Q: The target is the cell shape determination protein CcmA from Gammaproteobacteria: MSIEHGKIEGDIEITSEFKMHGMFTGNVTVKQGGHLILHGMAAKSLTVEPGAVVEVPGMVTGNVVNNGGTLHIAGTVSGQVIENSGETNISENAALG

The starting antibody Fv, numbered sequentially along each chain, is: VH: QVQLQESGAELMKPGASVKLSCKTSGYTFTDFFMEWLKQRPGHGLEWVGEIFPGDGEAKYNEKFKGRATFTADTSSNMAYMQLSSLTTEDSAIYYCAREDIDANGSLAYWGQGTSVTVSS VL: DIVMTQSPSSLSVSAGEKVTLSCKSSQSLLDSLFGLKYLAWYQQKPGQAPKLLIYGASTRYSGVPDRFTGSGSGTDFTLTISSVQAEDLAVYYCQNSYGDTFTFGAGTKLELK

This is the structural model for those sequences.
Amino acid sequence: MSIEHGKIEGDIEITSEFKMHGMFTGNVTVKQGGHLILHGMAAKSLTVEPGAVVEVPGMVTGNVVNNGGTLHIAGTVSGQVIENSGETNISENAALG
Amino acid sequence: QVQLQESGAELMKPGASVKLSCKTSGYTFTDFFMEWLKQRPGHGLEWVGEIFPGDGEAKYNEKFKGRATFTADTSSNMAYMQLSSLTTEDSAIYYCAREDIDANGSLAYWGQGTSVTVSS
Amino acid sequence: DIVMTQSPSSLSVSAGEKVTLSCKSSQSLLDSLFGLKYLAWYQQKPGQAPKLLIYGASTRYSGVPDRFTGSGSGTDFTLTISSVQAEDLAVYYCQNSYGDTFTFGAGTKLELK
Repeated sequence: MSIEHGKIEGDIEITSEFKMHGMFTGNVTVKQGGHLILHGMAAKSLTVEPGAVVEVPGMVTGNVVNNGGTLHIAGTVSGQVIENSGETNISENAALG
Repeated sequence: QVQLQESGAELMKPGASVKLSCKTSGYTFTDFFMEWLKQRPGHGLEWVGEIFPGDGEAKYNEKFKGRATFTADTSSNMAYMQLSSLTTEDSAIYYCAREDIDANGSLAYWGQGTSVTVSS
Repeated sequence: DIVMTQSPSSLSVSAGEKVTLSCKSSQSLLDSLFGLKYLAWYQQKPGQAPKLLIYGASTRYSGVPDRFTGSGSGTDFTLTISSVQAEDLAVYYCQNSYGDTFTFGAGTKLELK
């Protein structure tokens, strides 16, 4: 399976390739080995750990925290983008809170 | 309320190209995938593909790859499907549709459909 | 692609009868990680766009009468109409949304005698 279209309830940890068209209702943590492509929405916060790759063409309602991974934001973040370590790239067209 | 308004009926000749439109309202156009579907008389529904208007990423059913092209105009909230090299097998009703995340990503919102007739 | 097989292809019944429509998928539509069932049912009346009836195999969409019941798991799914009414004349489609493709069954046409 490569694409989730629906709502995933609760906090989740991602450790592999995951394409999200729907919505995470809880906090999302992407760990080493994880590759999240979020076209949909994260209703709370999104955390990127070392060795993770995260692309956000969609929306995060909470904060996005990069703790050592590779993060690309092209969509919307309503909270803060917190760049503790790692690589964070924010597109010129991104909408930040 | 979510509304999808499709363009009017098209009469086409084999070998031509057609461009269908889907005007959206009642939601943030750039936040949801737009799905395109084909329905031939007597043949049910077939997924043509999808586009994410926020970044223009599109995915096509292999049967239509190379002939179908999706675009989106975010300034007018319009999605488009162009289908080239038409044959009589492309005669169908074409729908735009949107997923409802609260319904497990099922297609809850549909345009009224655009009839395309290809005749020699 | 996941092949969706519906039976019967058509069905003629009297008002008030109970009908059962079958949908079978070539692969399981149950996601073991999240426990979700990626099966939906649609109703299409003549001259209209499809209308979502059931999602998640068994959950009725808003406004759908409770005479419509979805059931099943894995590869075998059923739509039951407990007492068919005249307004139920339509073609019924099942659809999978598992993975990155959407595929539909060929439909079951419901006619009234």

All structures and binding outcomes here are computed, not measured.

The first design makes VH I101→V, VH D102→S and VL G99→M. Originally, I101 rests against target K7 and G22, D102 forms a salt bridge with K7, and G99 makes a backbone hydrogen bond to target H5. What is your verdict?

A: Very unfavourable; predicted binding drops sharply. No reliable pose emerges. Losing the salt bridge may matter, but the edits can't be separated.

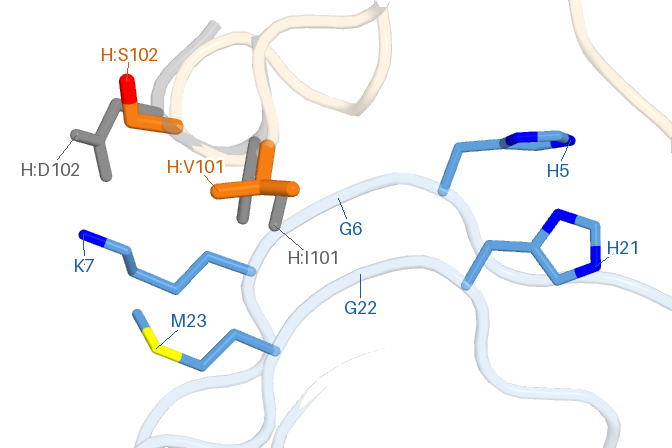
VH I101→V and D102→S are laid onto the earlier pose near target K7 and G22, with old side chains gray, new ones orange and target residues blue. Here and below, any dashes link polar atoms that lie close in one sampled model; a bond that most other predictions lack is treated as absent in the text.

Q: Is VL L36→Q with VL G99→F likely to gain or lose affinity? L36 grazes target E4, K7 and I8, and G99 bonds to target H5.

A: Likely neither; predicted affinity holds. Q36 bonds to the target's K7 backbone and F99 meets target S2. VH gains contacts with target I3 and H5 but loses others with H39, perhaps an even trade.

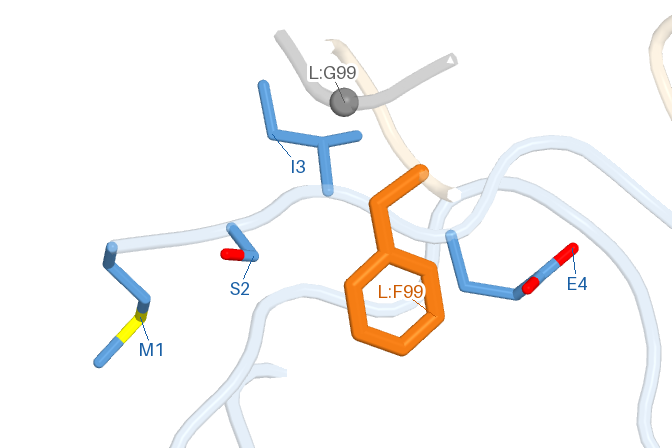
VL G99→F is shown with target M1 through E4.

Q: True or false: VH F52→M with VH N104→H would outperform the starting design. F52 lies against target H39 and P57, while N104 skims target H5 and G6.

A: False, it is predicted to underperform. Its placement is uncertain, so either the lost ring at 52 or the added bulk at 104 could be responsible.

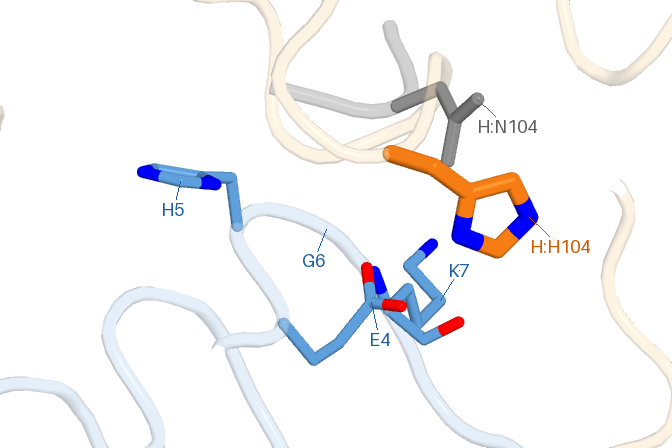
VH N104→H is shown with target E4 through K7.

Q: Is VH D55→N with VL F102→D predicted to bind better? D55 hydrogen-bonds to target H39, and F102 leans on target H5.

A: No, predicted far worse, with no dependable pose. Replacing an aromatic contact with a carboxylate may be costly, though neutralising D55 could contribute.

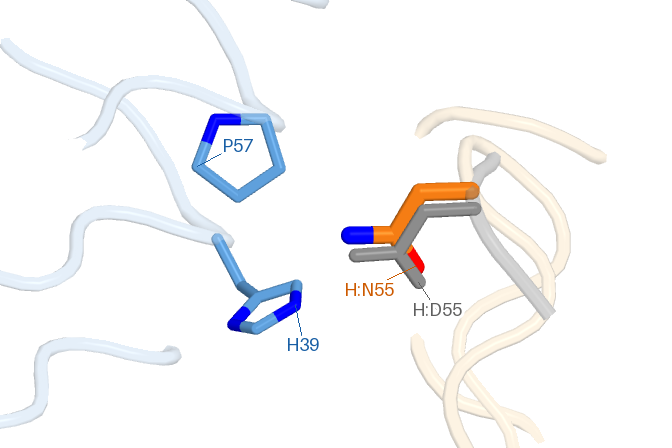
VH D55→N is overlaid on the earlier pose beside target H39 and P57.

Q: How would you classify VH N104→Y alone, given the asparagine's faint contact with target H5 and G6?

A: Affinity-reducing, in the prediction. There is no trustworthy pose to inspect, but a large ring probably lacks room here. A residue with little contact doesn't necessarily have free space around it.

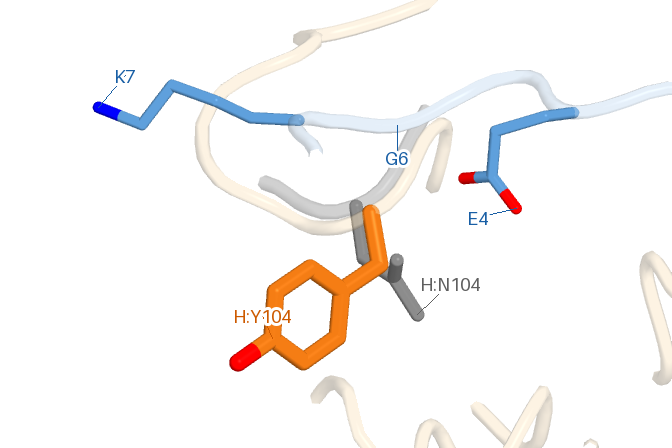
VH N104→Y appears with target E4, G6 and K7.

Q: Would VH F52→Y with VH E57→V help or hurt? F52 contacts target H39 and P57, and E57 just brushes H39.

A: Neither, really; predicted binding is about level. Y52 stays against target H39 and hydrogen-bonds to its backbone, while V57 remains peripheral. The extra bond brings this pair no evident gain.

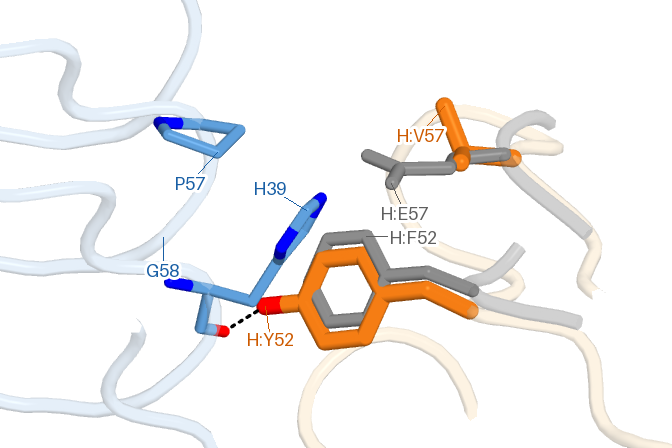
VH F52→Y and E57→V appear with target H39, P57 and G58.

Q: What verdict would you give VH F52→Y with VL G99→F? The old residues touch target H39 and P57, and target H5, respectively.

A: Neutral; predicted binding is flat. The pose shifts, putting Y52 against target H21 and F99 along target S2, I3 and E4. VH E50 replaces VH E99 in bonding to target H5, so gains and losses may cancel.

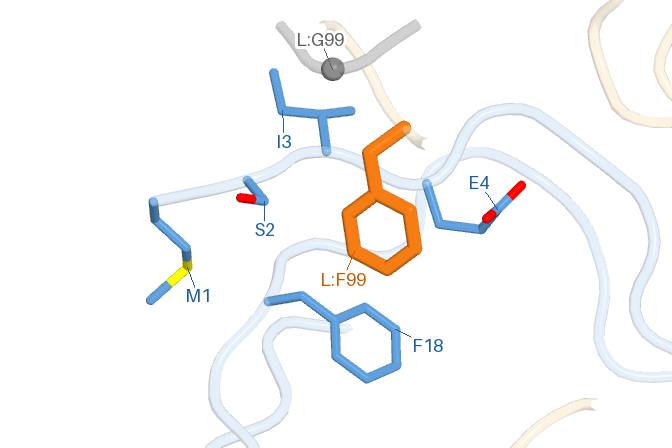
VL G99→F is drawn with target M1 through E4 and F18.

Q: Assess VH F52→S with VL S97→R and Y98→I. F52 sits on target H39 and P57, S97 hardly reaches target H5, and Y98 contacts target M1.

A: Likely to lose a great deal of affinity. The modelled complex is unreliable, but removing aromatic surface and crowding target H5 with arginine are both plausible causes.

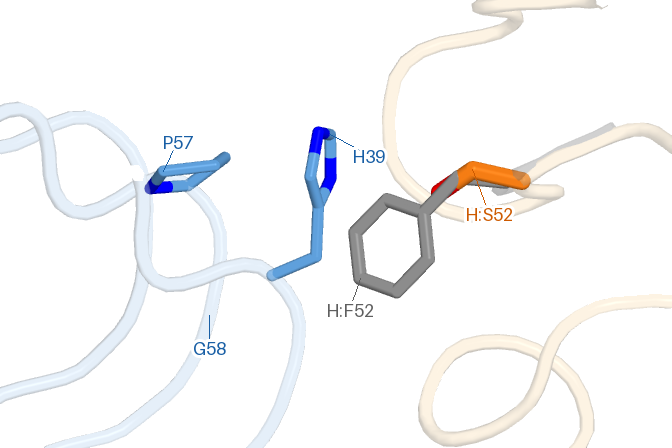
VH F52→S is drawn with target H39, P57 and G58.

Q: True or false: VH G54→R with VL Y38→K would beat the starting design. G54 has no steady target contact, while Y38 touches and hydrogen-bonds to target E4.

A: True, by a large predicted margin, making it the best design so far. K38 forms a salt bridge with target E4, although the like-charged VL D31 now lies close to E4 too. R54 bonds to the target's P57 backbone and rests on its G75. Charge pairing and longer reach may both contribute.

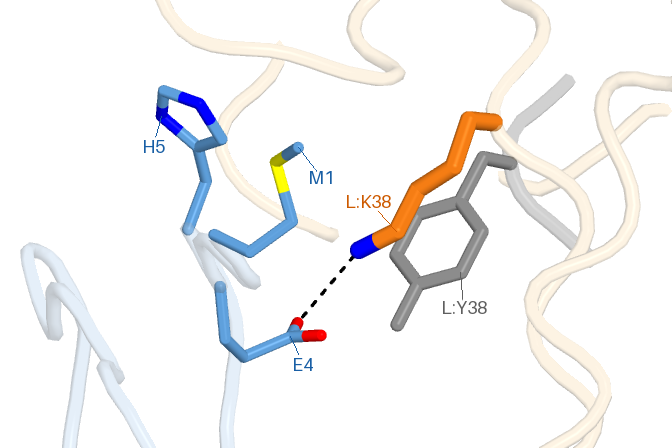
VL Y38→K is shown with target M1, E4 and H5.

Q: On that background, are VH F52→Y, VH N104→G and VL L36→R predicted to improve binding? F52 meets target H39 and P57, N104 skims target E4 through G6, and L36 grazes E4.

A: Yes, predicted better, and all three are kept. R36 forms a salt bridge with target E4 and bonds to the K7 backbone. Y52 bonds to the target's H39 backbone and adds contact with G58. Elsewhere, VH R54 bonds to target T76, and VH I101 gains contact with target M23 and a backbone bond with K7. G104 still touches little, but may let its loop settle closer.

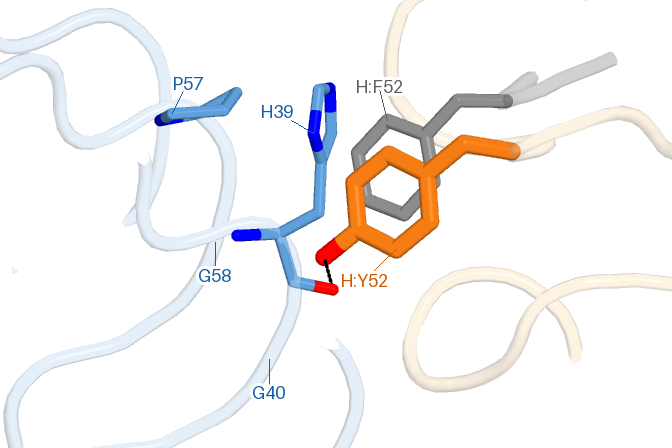
VH F52→Y is shown with target H39, G40, P57 and G58.

Q: Classify VH E99→K, where the glutamate touches and hydrogen-bonds to target H5.

A: Predicted to be affinity-enhancing, so it joins the best design so far. K99 makes the same contacts, and VH Y52 loses its bond to the target's H39 backbone, so contacts don't explain the gain. A positive charge may simply suit this acidic target better.

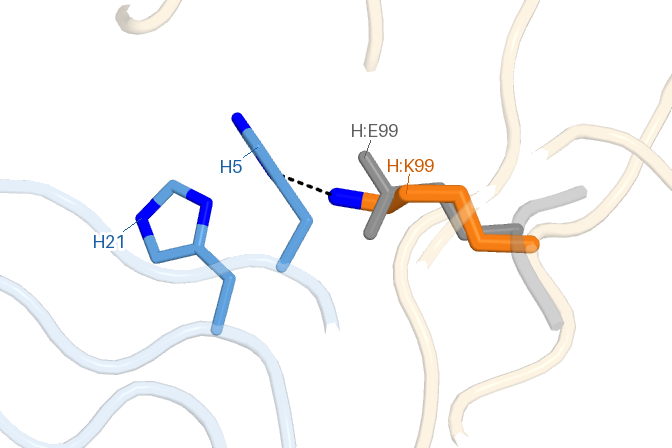
VH E99→K appears beside target H5 and H21.

Q: Would VH K99→E with VL L33→E help or hurt? K99 bonds to target H5, and L33 lies against target F18.

A: Hurt, the prediction says. E99 keeps the H5 contacts, but E33 leaves F18 and only brushes target S2, while VH I101 loses its backbone bond to target K7. Undoing the lysine probably costs something, and losing a hydrophobic contact may add to that.

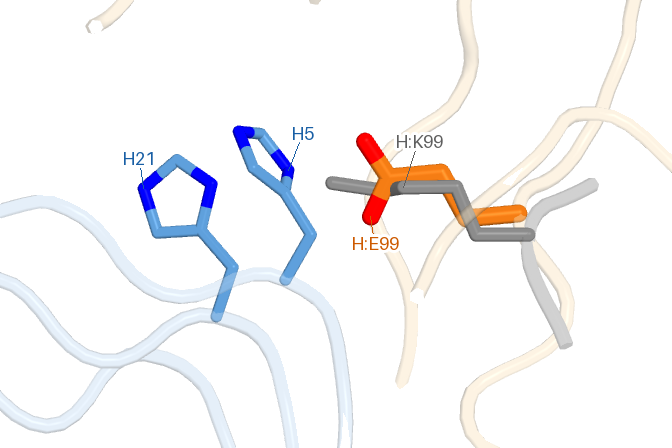
VH K99→E appears beside target H5 and H21.

Q: What is your verdict on VH F33→Y, Y52→N and D102→W? F33 contacts target H21 and H39, Y52 contacts target H39 and G58, and D102 pairs with target K7.

A: Very unfavourable; computed binding falls steeply, and no pose is convincing. Losing the salt bridge or the ring at 52 could explain it, but no edit is isolated.

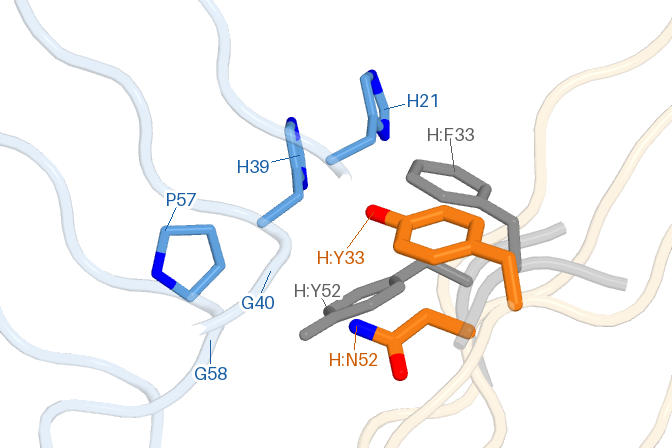
VH F33→Y and Y52→N are drawn with target H21, H39 and G58.

Q: Is VH R54→L, VH K99→Q and VL F102→L a likely gain or loss? R54 bonds to target T76, K99 bonds to target H5, and F102 rests against H5.

A: Likely a loss of affinity. L54 touches target G58 instead of bonding to T76, Q99 keeps the H5 contacts without the charge, and L102 has no steady partner. Any of these could weaken the interface.

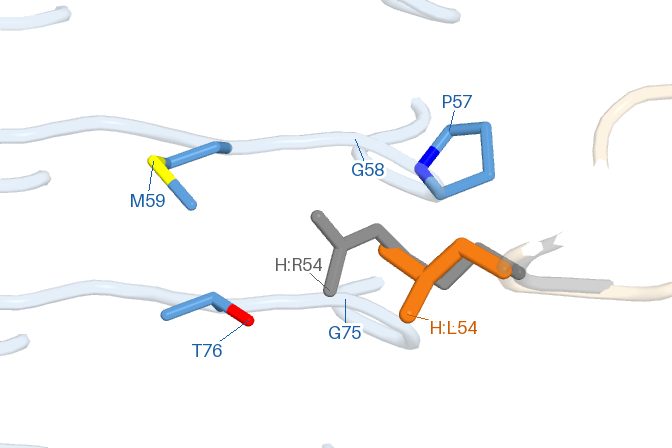
VH R54→L is drawn with target P57, G58, G75 and T76.

Q: True or false: VH G105→E with VL S97→N and D100→L would outperform the best design so far. All three old residues lightly touch target H5, with G105 also near target G6, and D100 near target I3 and K19.

A: False, it is expected to fall far short. Without a credible pose the cause is unclear, though glutamate may not fit where glycine does.

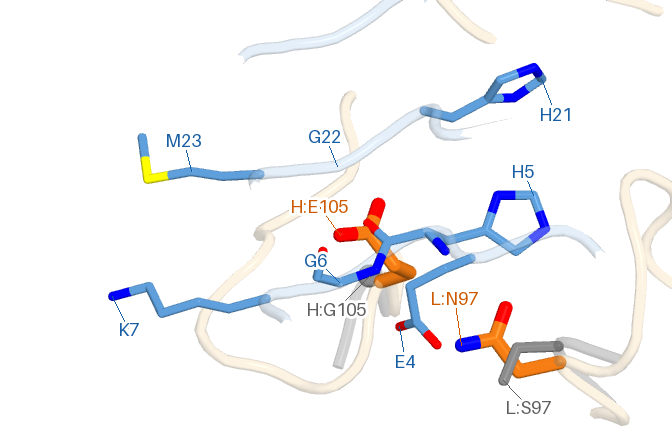
VH G105→E and VL S97→N are overlaid on the earlier pose near target H5, G6 and H21.

Q: Do VH E57→D, G104→I and G105→Y make a better predicted binder? E57 grazes target H39, and both glycines skim target H5 and G6.

A: No, predicted far worse, and the binding geometry is unresolved. Bulky replacements for the glycines may crowd the target or distort the loop, consistent with the result for VH N104→Y.

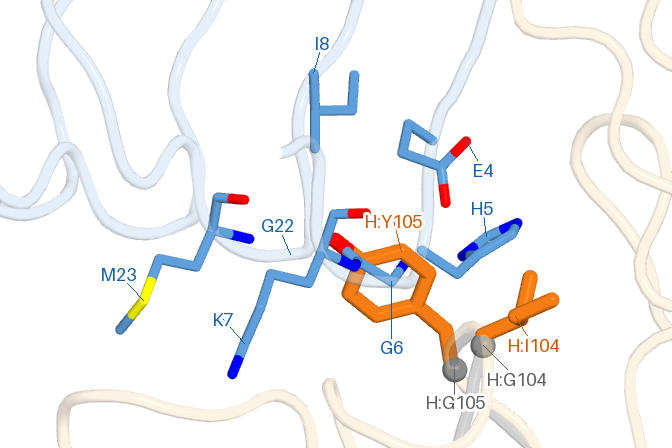
VH G104→I and G105→Y are laid onto the earlier pose near target E4 through I8.

Q: How would you classify VH Y52→N with VH I101→D? Y52 contacts target H39 and G58. I101 nestles among target G6, K7, G22 and M23 and shares a backbone bond with K7.

A: Strongly affinity-reducing, as modelled. D101 keeps the backbone bond and the G22 contact but loses the other packing. N52 scarcely reaches target H39, and VH D55 no longer bonds to it. Small polar side chains probably can't replace the lost nonpolar surface.

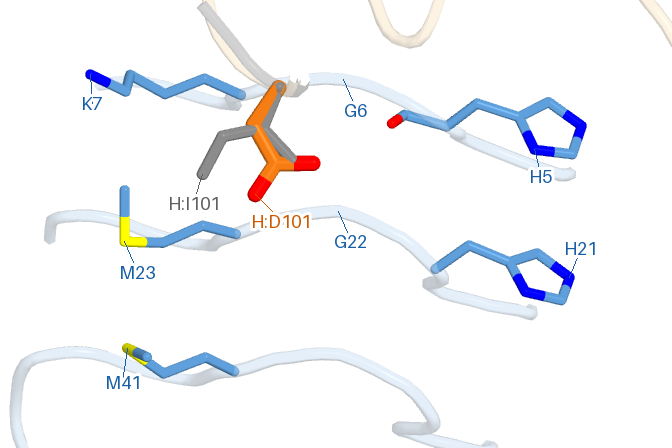
VH I101→D is shown with target G6, K7, G22 and M23.

Q: Which design comes out best overall?

A: The one carrying VH F52→Y, G54→R, E99→K and N104→G with VL L36→R and Y38→K. It is predicted to bind far better than the start, with a confidently modelled interface: VH: QVQLQESGAELMKPGASVKLSCKTSGYTFTDFFMEWLKQRPGHGLEWVGEIYPRDGEAKYNEKFKGRATFTADTSSNMAYMQLSSLTTEDSAIYYCARKDIDAGGSLAYWGQGTSVTVSS VL: DIVMTQSPSSLSVSAGEKVTLSCKSSQSLLDSLFGRKKLAWYQQKPGQAPKLLIYGASTRYSGVPDRFTGSGSGTDFTLTISSVQAEDLAVYYCQNSYGDTFTFGAGTKLELK

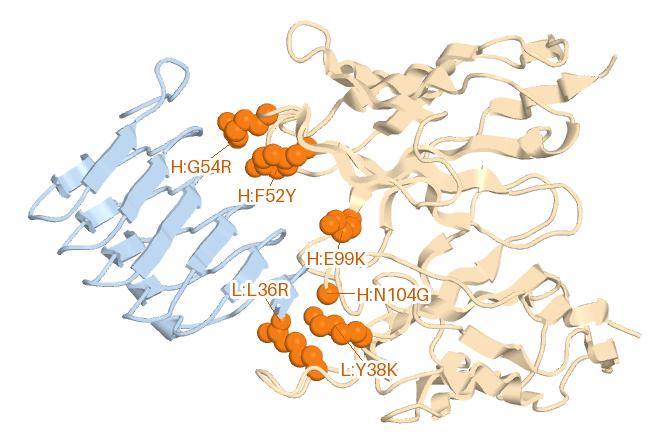
The whole complex shows the target in pale blue and the binder in pale orange, with side chains that differ from the start as orange spheres.

Q: What does this target want from a binder?

A: The predictions favour complementary charges: basic side chains at VL 36 and 38 for target E4, and aspartate at VH 102 for target K7. They also favour lysine at VH 99 beside target H5, the only gain traced to a single edit.

Nonpolar contacts appear to carry much of the rest. VH I101 sits by target G22 and M23, and VL L33 and F34 cover the patch around target F18. Aromatic rings at VH 33 and 52 meet target H39, and another at VL 102 meets target H5. VH R54 and D55 add hydrogen bonds to target T76 and H39.

The predictions argue against bulk at VH 104 and 105, removing those rings, or putting acids in place of hydrophobic contacts. Except at VH 104, these warnings rest on combined edits, so they are less certain for any one position.